Replacing side chains in a minibinder against a sortase

A proline sits in a surface loop of the target, a sortase from Micrococcaceae, with a valine beside it and two glutamates just before it. This is the site faced by a 74-residue minibinder. Every statement about binding here was inferred from predicted structures, and nothing was measured.

Target sequence: MLYPEIDADLPVQPRGVASDGQMDIPDDAAQAAWYQYGNAPADDVGTTVISAHAGSEETPVGPLYALQDAQEGEEVTVLDEAGTAHHYEVTQVEQLGKDGLDFTPYFERTGEHRLVLITCGGQWIDERGSYADNIIVVAEPLD

Starting binder sequence: RSPPVRFAEELHGYLAAGDNAKFDERIKEFRRRYGKNSHAEAVAIQLQAMRDRPEKRPKYLPQFRRLMRKLAAQ

Folding the sequences together gives this model.
């Protein structure tokens, strides 16, 4: 996945559901996961979900740490398994607190095709005594 | 150079000199002054990792320089 405006270039792995019932995401923040039971970039409908940690032990500030700085109109590129590039434009950036998280709308398998990027976990913020919020970026296909 | 960039360079200098006590003192002031700036906080996280895991510093240094360039572009 390539997101030039935040200087992100990272591999994406197909992943399913972890033992705790949440999306399985690589421990190293330098790697992202595509939710393999969702829609693919080549699909005409539904949502492609890509997620990564904002930071990890091996990569203290991961490529997607800067998703909090994403802006509408910025371009994201995803290569599918065939090597075809799929281009998207950011249309929405959301910051969600840990309480009342509802990711259901972002896992829709119907409707117009879109890309959703999520940062999950794990930056401890000493001043807040809590983990950082999740960032959700919605992007729509460029035709 | 902007003030947060100069301060971050000072902090890196303490690590290079092996002055961990001064680093530990001064990084608190850096975060107090600039902690609401996401670019400065990213630099602080990377500097703290370089302080905590000195054996990984060669791996962390390229990313530190990338984050410093982003901070300087503010």
């Amino acid at each position: 996945m390539l997101y030039p405006e935040i200087d992100a270039d990272l591999p994406v792995q197909p992943r399913g559901v972890a033992s705790d019932g949440q999306m399985d995401i690589p421990d190293d923040a330098a790697q992202a996961a595509w939710y393999q039971y969702g829609n693919a970039p080549a699909d005409d409908v539904g949502t492609t979900v890509i997620s990564a940690h904002a930071g990890s032990e091996e990569t203290p500030v991961g490529p997607l740490y800067a998703l909090q700085d994403a802006q509408e109109g910025e371009e994201v590129t995803v290569l599918d398994e065939a090597g075809t590039a799929h281009h998207y434009e950011v249309t929405q950036v959301e910051q969600l607190g840990k309480d009342g998280l509802d990711f259901t709308p972002y896992f829709e398998r119907t409707g117009e095709h879109r890309l959703v990027l999520i940062t999950c976990g794990g930056q401890w913020i000493d001043e807040r005594g809590s983990y950082a919020d999740n960032i959700i970026v919605v992007a729509e296909p460029l035709d | 150079r902007s003030p947060p960039v100069r301060f971050a360079e000072e902090l890196h200098g303490y690590l290079a000199a092996g002055d961990n006590a001064k680093f530990d003192e001064r990084i608190k002031e850096f975060r107090r002054r600039y902690g609401k700036n996401s670019h400065a906080e990213a630099v602080a996280i990377q500097l703290q990792a370089m302080r905590d895991r000195p054996e990984k510093r060669p791996k962390y240094l390229p990313q530190f320089r990338r984050l410093m360039r982003k901070l300087a572009a503010q």

In the starting model, the binder's third helix laid Ala42, Ile45, Gln46 and Ala49 across a patch formed by target Pro60, Val61 and Tyr65. Basic residues in the following loop and fourth helix paired with target Glu57, Glu58 and Asp7. Each candidate was made from the current lead, initially this design, and compared with it.

The first candidate, A49I in the third helix, gave a large predicted loss. Binder Ala49 had rested against target Pro60, and with isoleucine the complex could not be modelled reliably. There was probably too little room for a branched side chain.

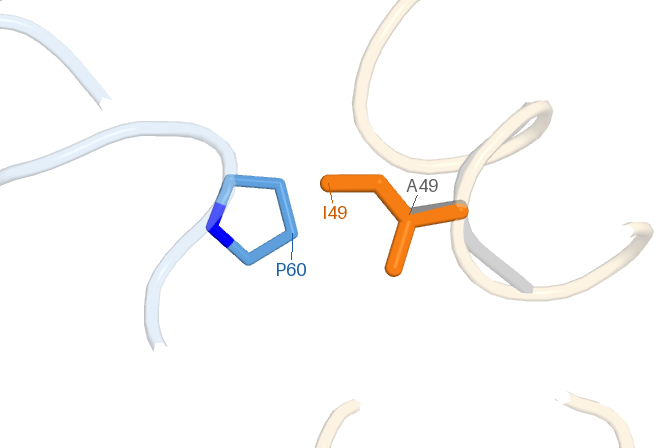
A49I overlaid on the earlier pose near target Pro60, with the old side chain gray, the new one orange and target residues blue. Each close-up shows one of several predicted models, with close polar atoms joined by dashes; some don't hold up in repeat predictions, and the text doesn't count them.

With I45M, one turn earlier, the modelled interaction got weaker. Binder Ile45 had touched target Pro60, Val61, Tyr65 and Gln123, whereas methionine yielded no dependable placement. Both side chains are hydrophobic, which suggested that shape mattered too.

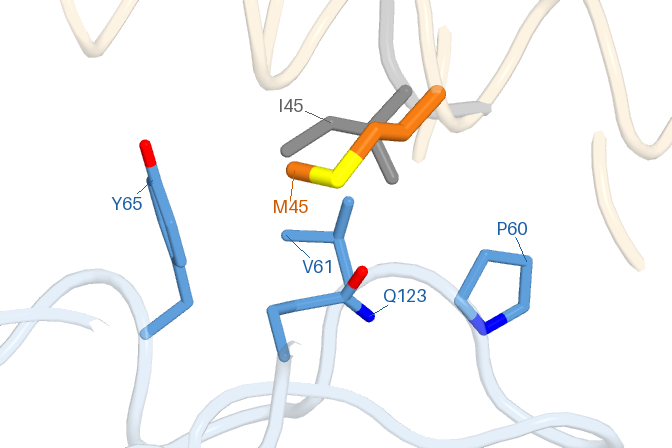
I45M with target Pro60, Val61, Tyr65 and Gln123.

R53G, in the loop between the third and fourth helices, was predicted to be strongly deleterious. Binder Arg53 had lain against target Glu57 and formed a salt bridge with it, and the variant's position was uncertain. Glycine both removes a side chain and loosens the backbone, and this candidate alone could not separate those effects.

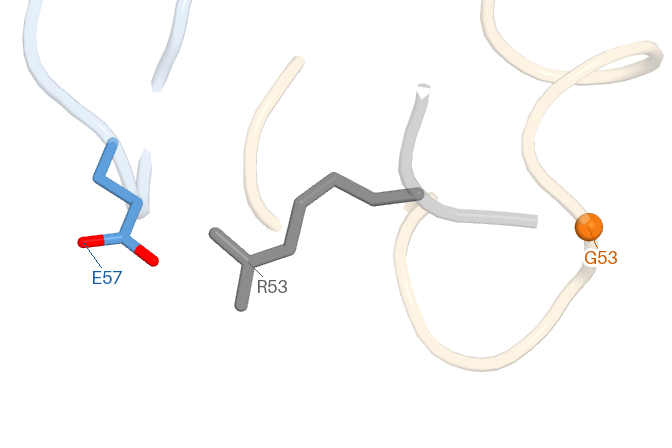
R53G superimposed on the earlier pose, beside target Glu57.

A42M, in the third helix, brought a predicted loss. Binder Ala42 had nestled against target Val61 and Tyr65, but no convincing complex emerged with methionine, whose length may have crowded that spot.

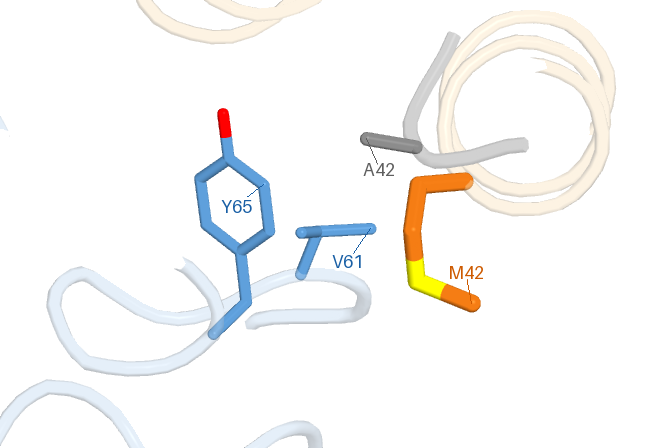
A42M next to target Val61 and Tyr65.

The replacement I45N made the modelled interaction much weaker. Where isoleucine had covered the target's hydrophobic patch, asparagine left the binder without a trustworthy placement. A polar amide presumably made a poor partner for that surface.

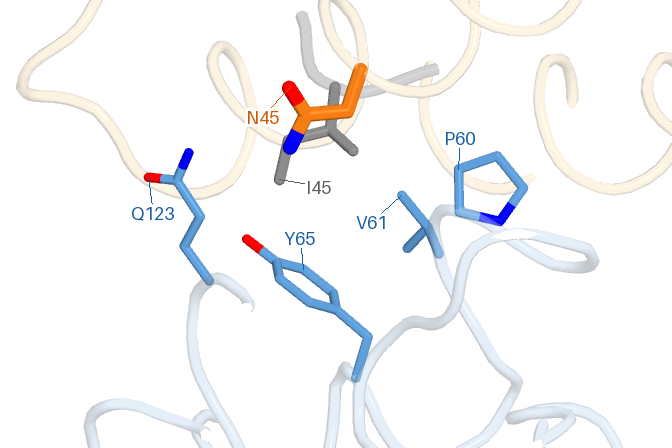
I45N among target Pro60, Val61, Tyr65 and Gln123.

Y60W, in the fourth helix, produced a large predicted gain and became the current lead. Binder Tyr60 had leaned on target Pro60 and hydrogen-bonded to the backbone of target Glu57. Tryptophan kept the proline contact and bonded to the backbone of Glu58 instead. Aromatic rings pair well with proline, and the indole may have fitted better in this design, though the contacts changed little for so large an effect.

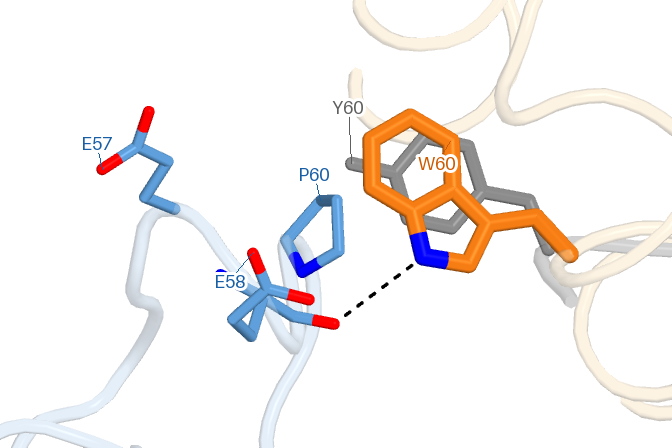
Y60W with target Glu57, Glu58 and Pro60.

E10R, in the first helix, was predicted to be neutral and was not kept. Neither glutamate nor arginine made lasting contact with the target, consistent with a position outside the interface.

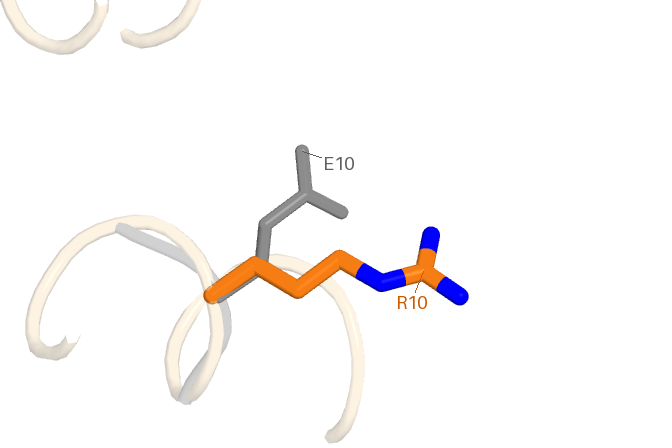
E10R, with no target residue near enough to draw.

Under R66I, in the fourth helix, the modelled interaction weakened. Binder Arg66 had formed a salt bridge with target Asp7, while isoleucine found no regular partner. Either the missing bridge or the arrival of a branched hydrophobic group in polar surroundings could have been responsible.

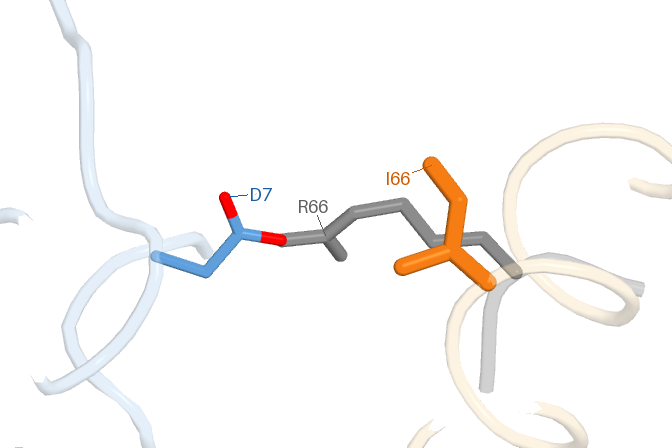
R66I beside target Asp7.

R53A left the modelled interaction about as strong as before, and the current lead stood. The binder's loop residue lost its hold on target Glu57, but binder Lys56 took up a salt bridge to that glutamate, and binder Ile45 gained contact with target Gln123. The arginine thus appeared dispensable here, pointing to backbone flexibility as the likelier trouble with glycine.

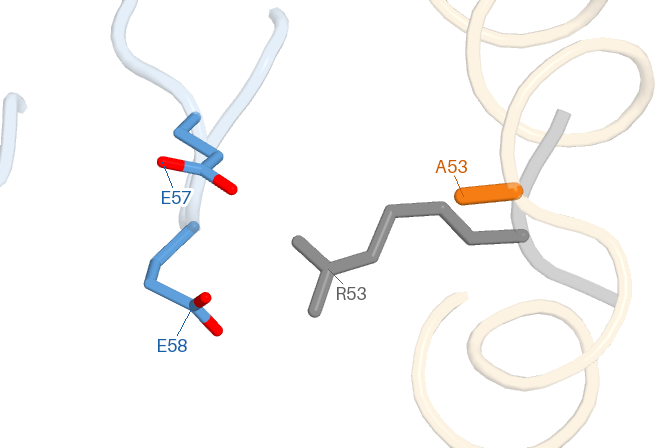
R53A near target Glu57 and Glu58.

A large predicted loss followed E41Y, in the third helix. Binder Glu41 had only grazed target Tyr65, whereas tyrosine settled against target Ser130 and the binder shifted. Binder His39, Ile45 and Gln48 gained contacts with target Asp69, Trp124 and Arg128, respectively. Meanwhile binder Ser38 lost its hydrogen bond to target Asp69, Ile45 left target Tyr65, and Lys59 lost its salt bridge to target Glu58. The new contacts apparently did not repay the disruption.

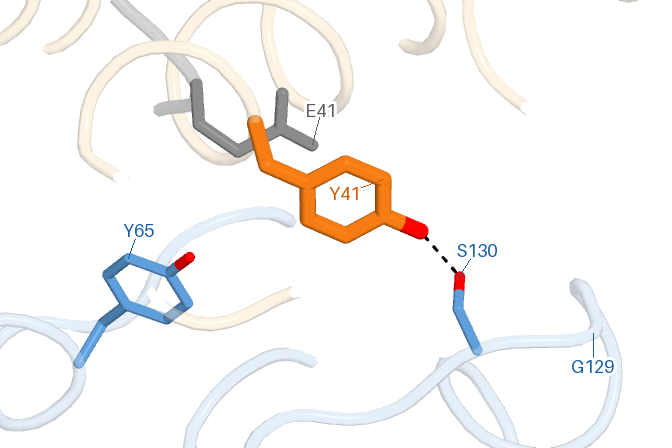
E41Y with target Tyr65, Gly129 and Ser130.

I45E was predicted to be highly deleterious. Isoleucine had pressed against target Pro60, Val61 and Tyr65, but glutamate merely brushed the last two, and binder Ala42 lost contact with Val61 as well. Burying a charge on a nonpolar surface is costly, which probably explained the looser fit.

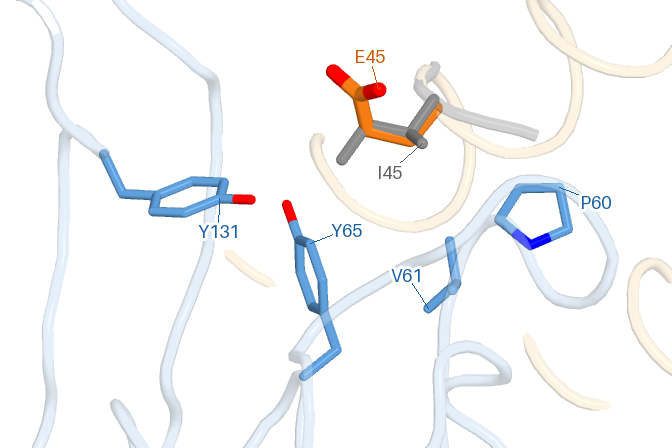
I45E with target Pro60, Val61, Tyr65 and Tyr131.

With H39K, in the third helix, the modelled interaction got stronger, and the current lead now carried Y60W+H39K. Histidine and lysine each made only glancing contact with target Asp69, so the contacts did not explain the result. Longer-range attraction between lysine and the acidic surface was one possibility.

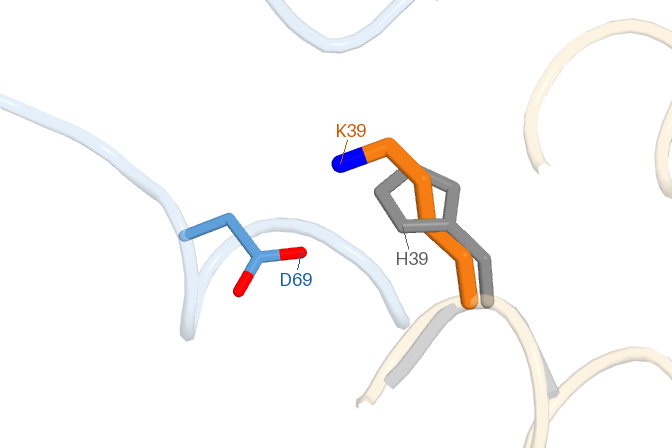
H39K beside target Asp69.

The reversal W60Y was predicted to be neutral, so tryptophan stayed. Tyrosine retained the contact with target Pro60 and moved the backbone hydrogen bond from target Glu58 back to Glu57. Binder Lys56 gained contact with Glu57, and binder Gln63 switched its hydrogen bond from the backbone of target Val61 to that of Glu58. Tryptophan's earlier advantage did not reappear with Lys39 present, so it may have depended on context or partly reflected variation among predictions.

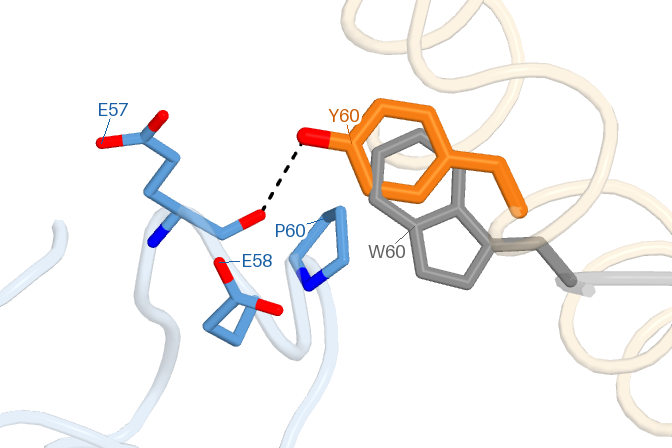
W60Y with target Glu57, Glu58 and Pro60.

R53P weakened the modelled interaction sharply. In the current lead, Arg53 bridged to both target Glu57 and Glu58, and with proline the binder could not be placed with confidence. Since alanine had been tolerated, the likely cause was proline's constraint on the loop backbone.

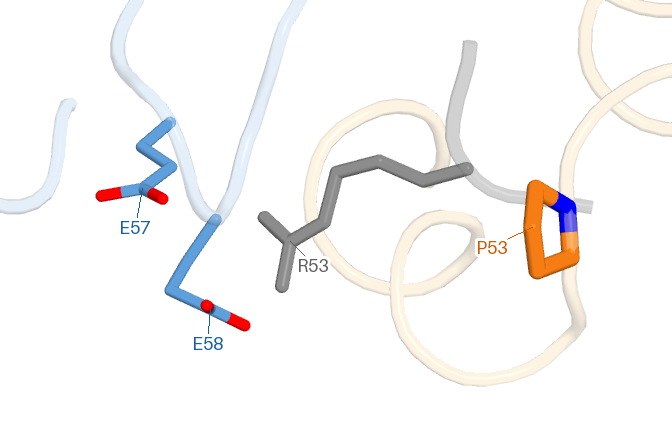
R53P laid over the earlier pose, near target Glu57 and Glu58.

P58E, in the binder's fourth helix, gave neither a predicted gain nor a loss and was set aside. Neither side chain engaged the target consistently.

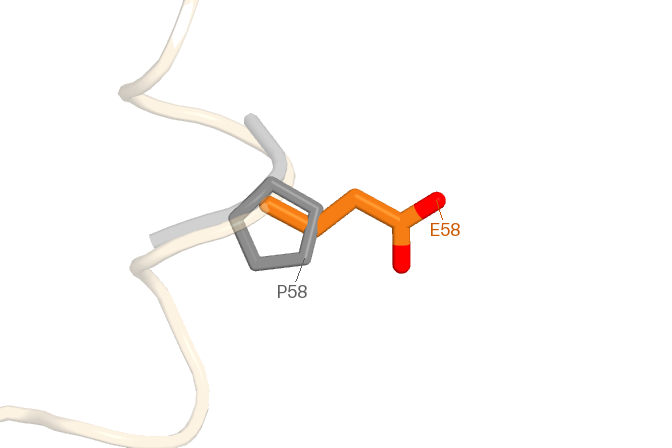
P58E, with no target residue within drawing range.

With R66A, the modelled interaction was essentially unchanged, and arginine was retained. Binder Arg66 had lain along target Asp7, forming a salt bridge and a hydrogen bond to its backbone, and alanine gave up all of this. The earlier predicted loss with R66I therefore seemed to stem from isoleucine itself, although that candidate also lacked Lys39.

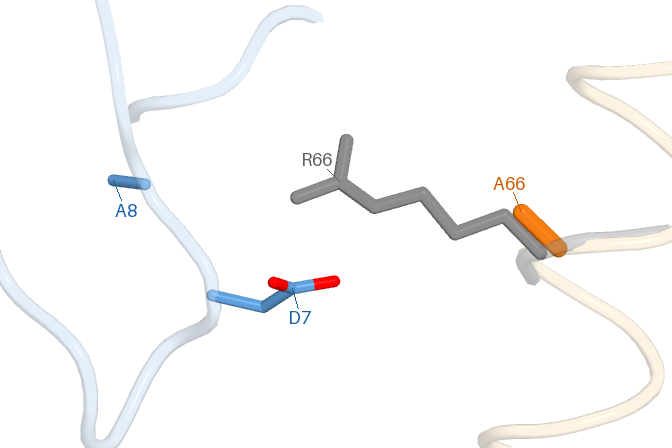
R66A near target Asp7 and Ala8.

The best design overall was Y60W+H39K, with a confidently modelled interface and a large predicted gain over the start.

Final binder sequence: RSPPVRFAEELHGYLAAGDNAKFDERIKEFRRRYGKNSKAEAVAIQLQAMRDRPEKRPKWLPQFRRLMRKLAAQ

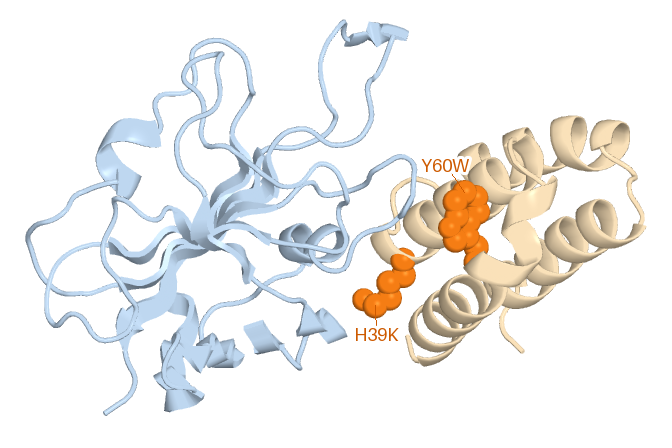
The final complex, with the target pale blue, the binder pale orange and the side chains from Y60W+H39K as orange spheres.

For this target, the predictions favored a close hydrophobic fit over its Pro60, Val61 and Tyr65. On the binder, that meant small side chains at Ala42 and Ala49, isoleucine at position 45, and an aromatic residue at position 60 able to meet the proline and hydrogen-bond to the nearby target backbone. Tryptophan served there, and tyrosine did about as well once Lys39 was present. Binder Gln46, Gln63 and Leu67 also met this patch but were never varied.

Around that center, the favored design set positive charge against the target's acidic residues, with binder Lys39 near Asp69 and binder Arg53, Lys56 and Lys59 at Glu57 and Glu58. Not every salt bridge appeared necessary, since binder Arg53 and Arg66 each tolerated alanine. The predictions argued against bulk at binder positions 42 and 49, a flexible, polar or charged substitute for Ile45, glycine or proline at 53, tyrosine at 41, and isoleucine at 66.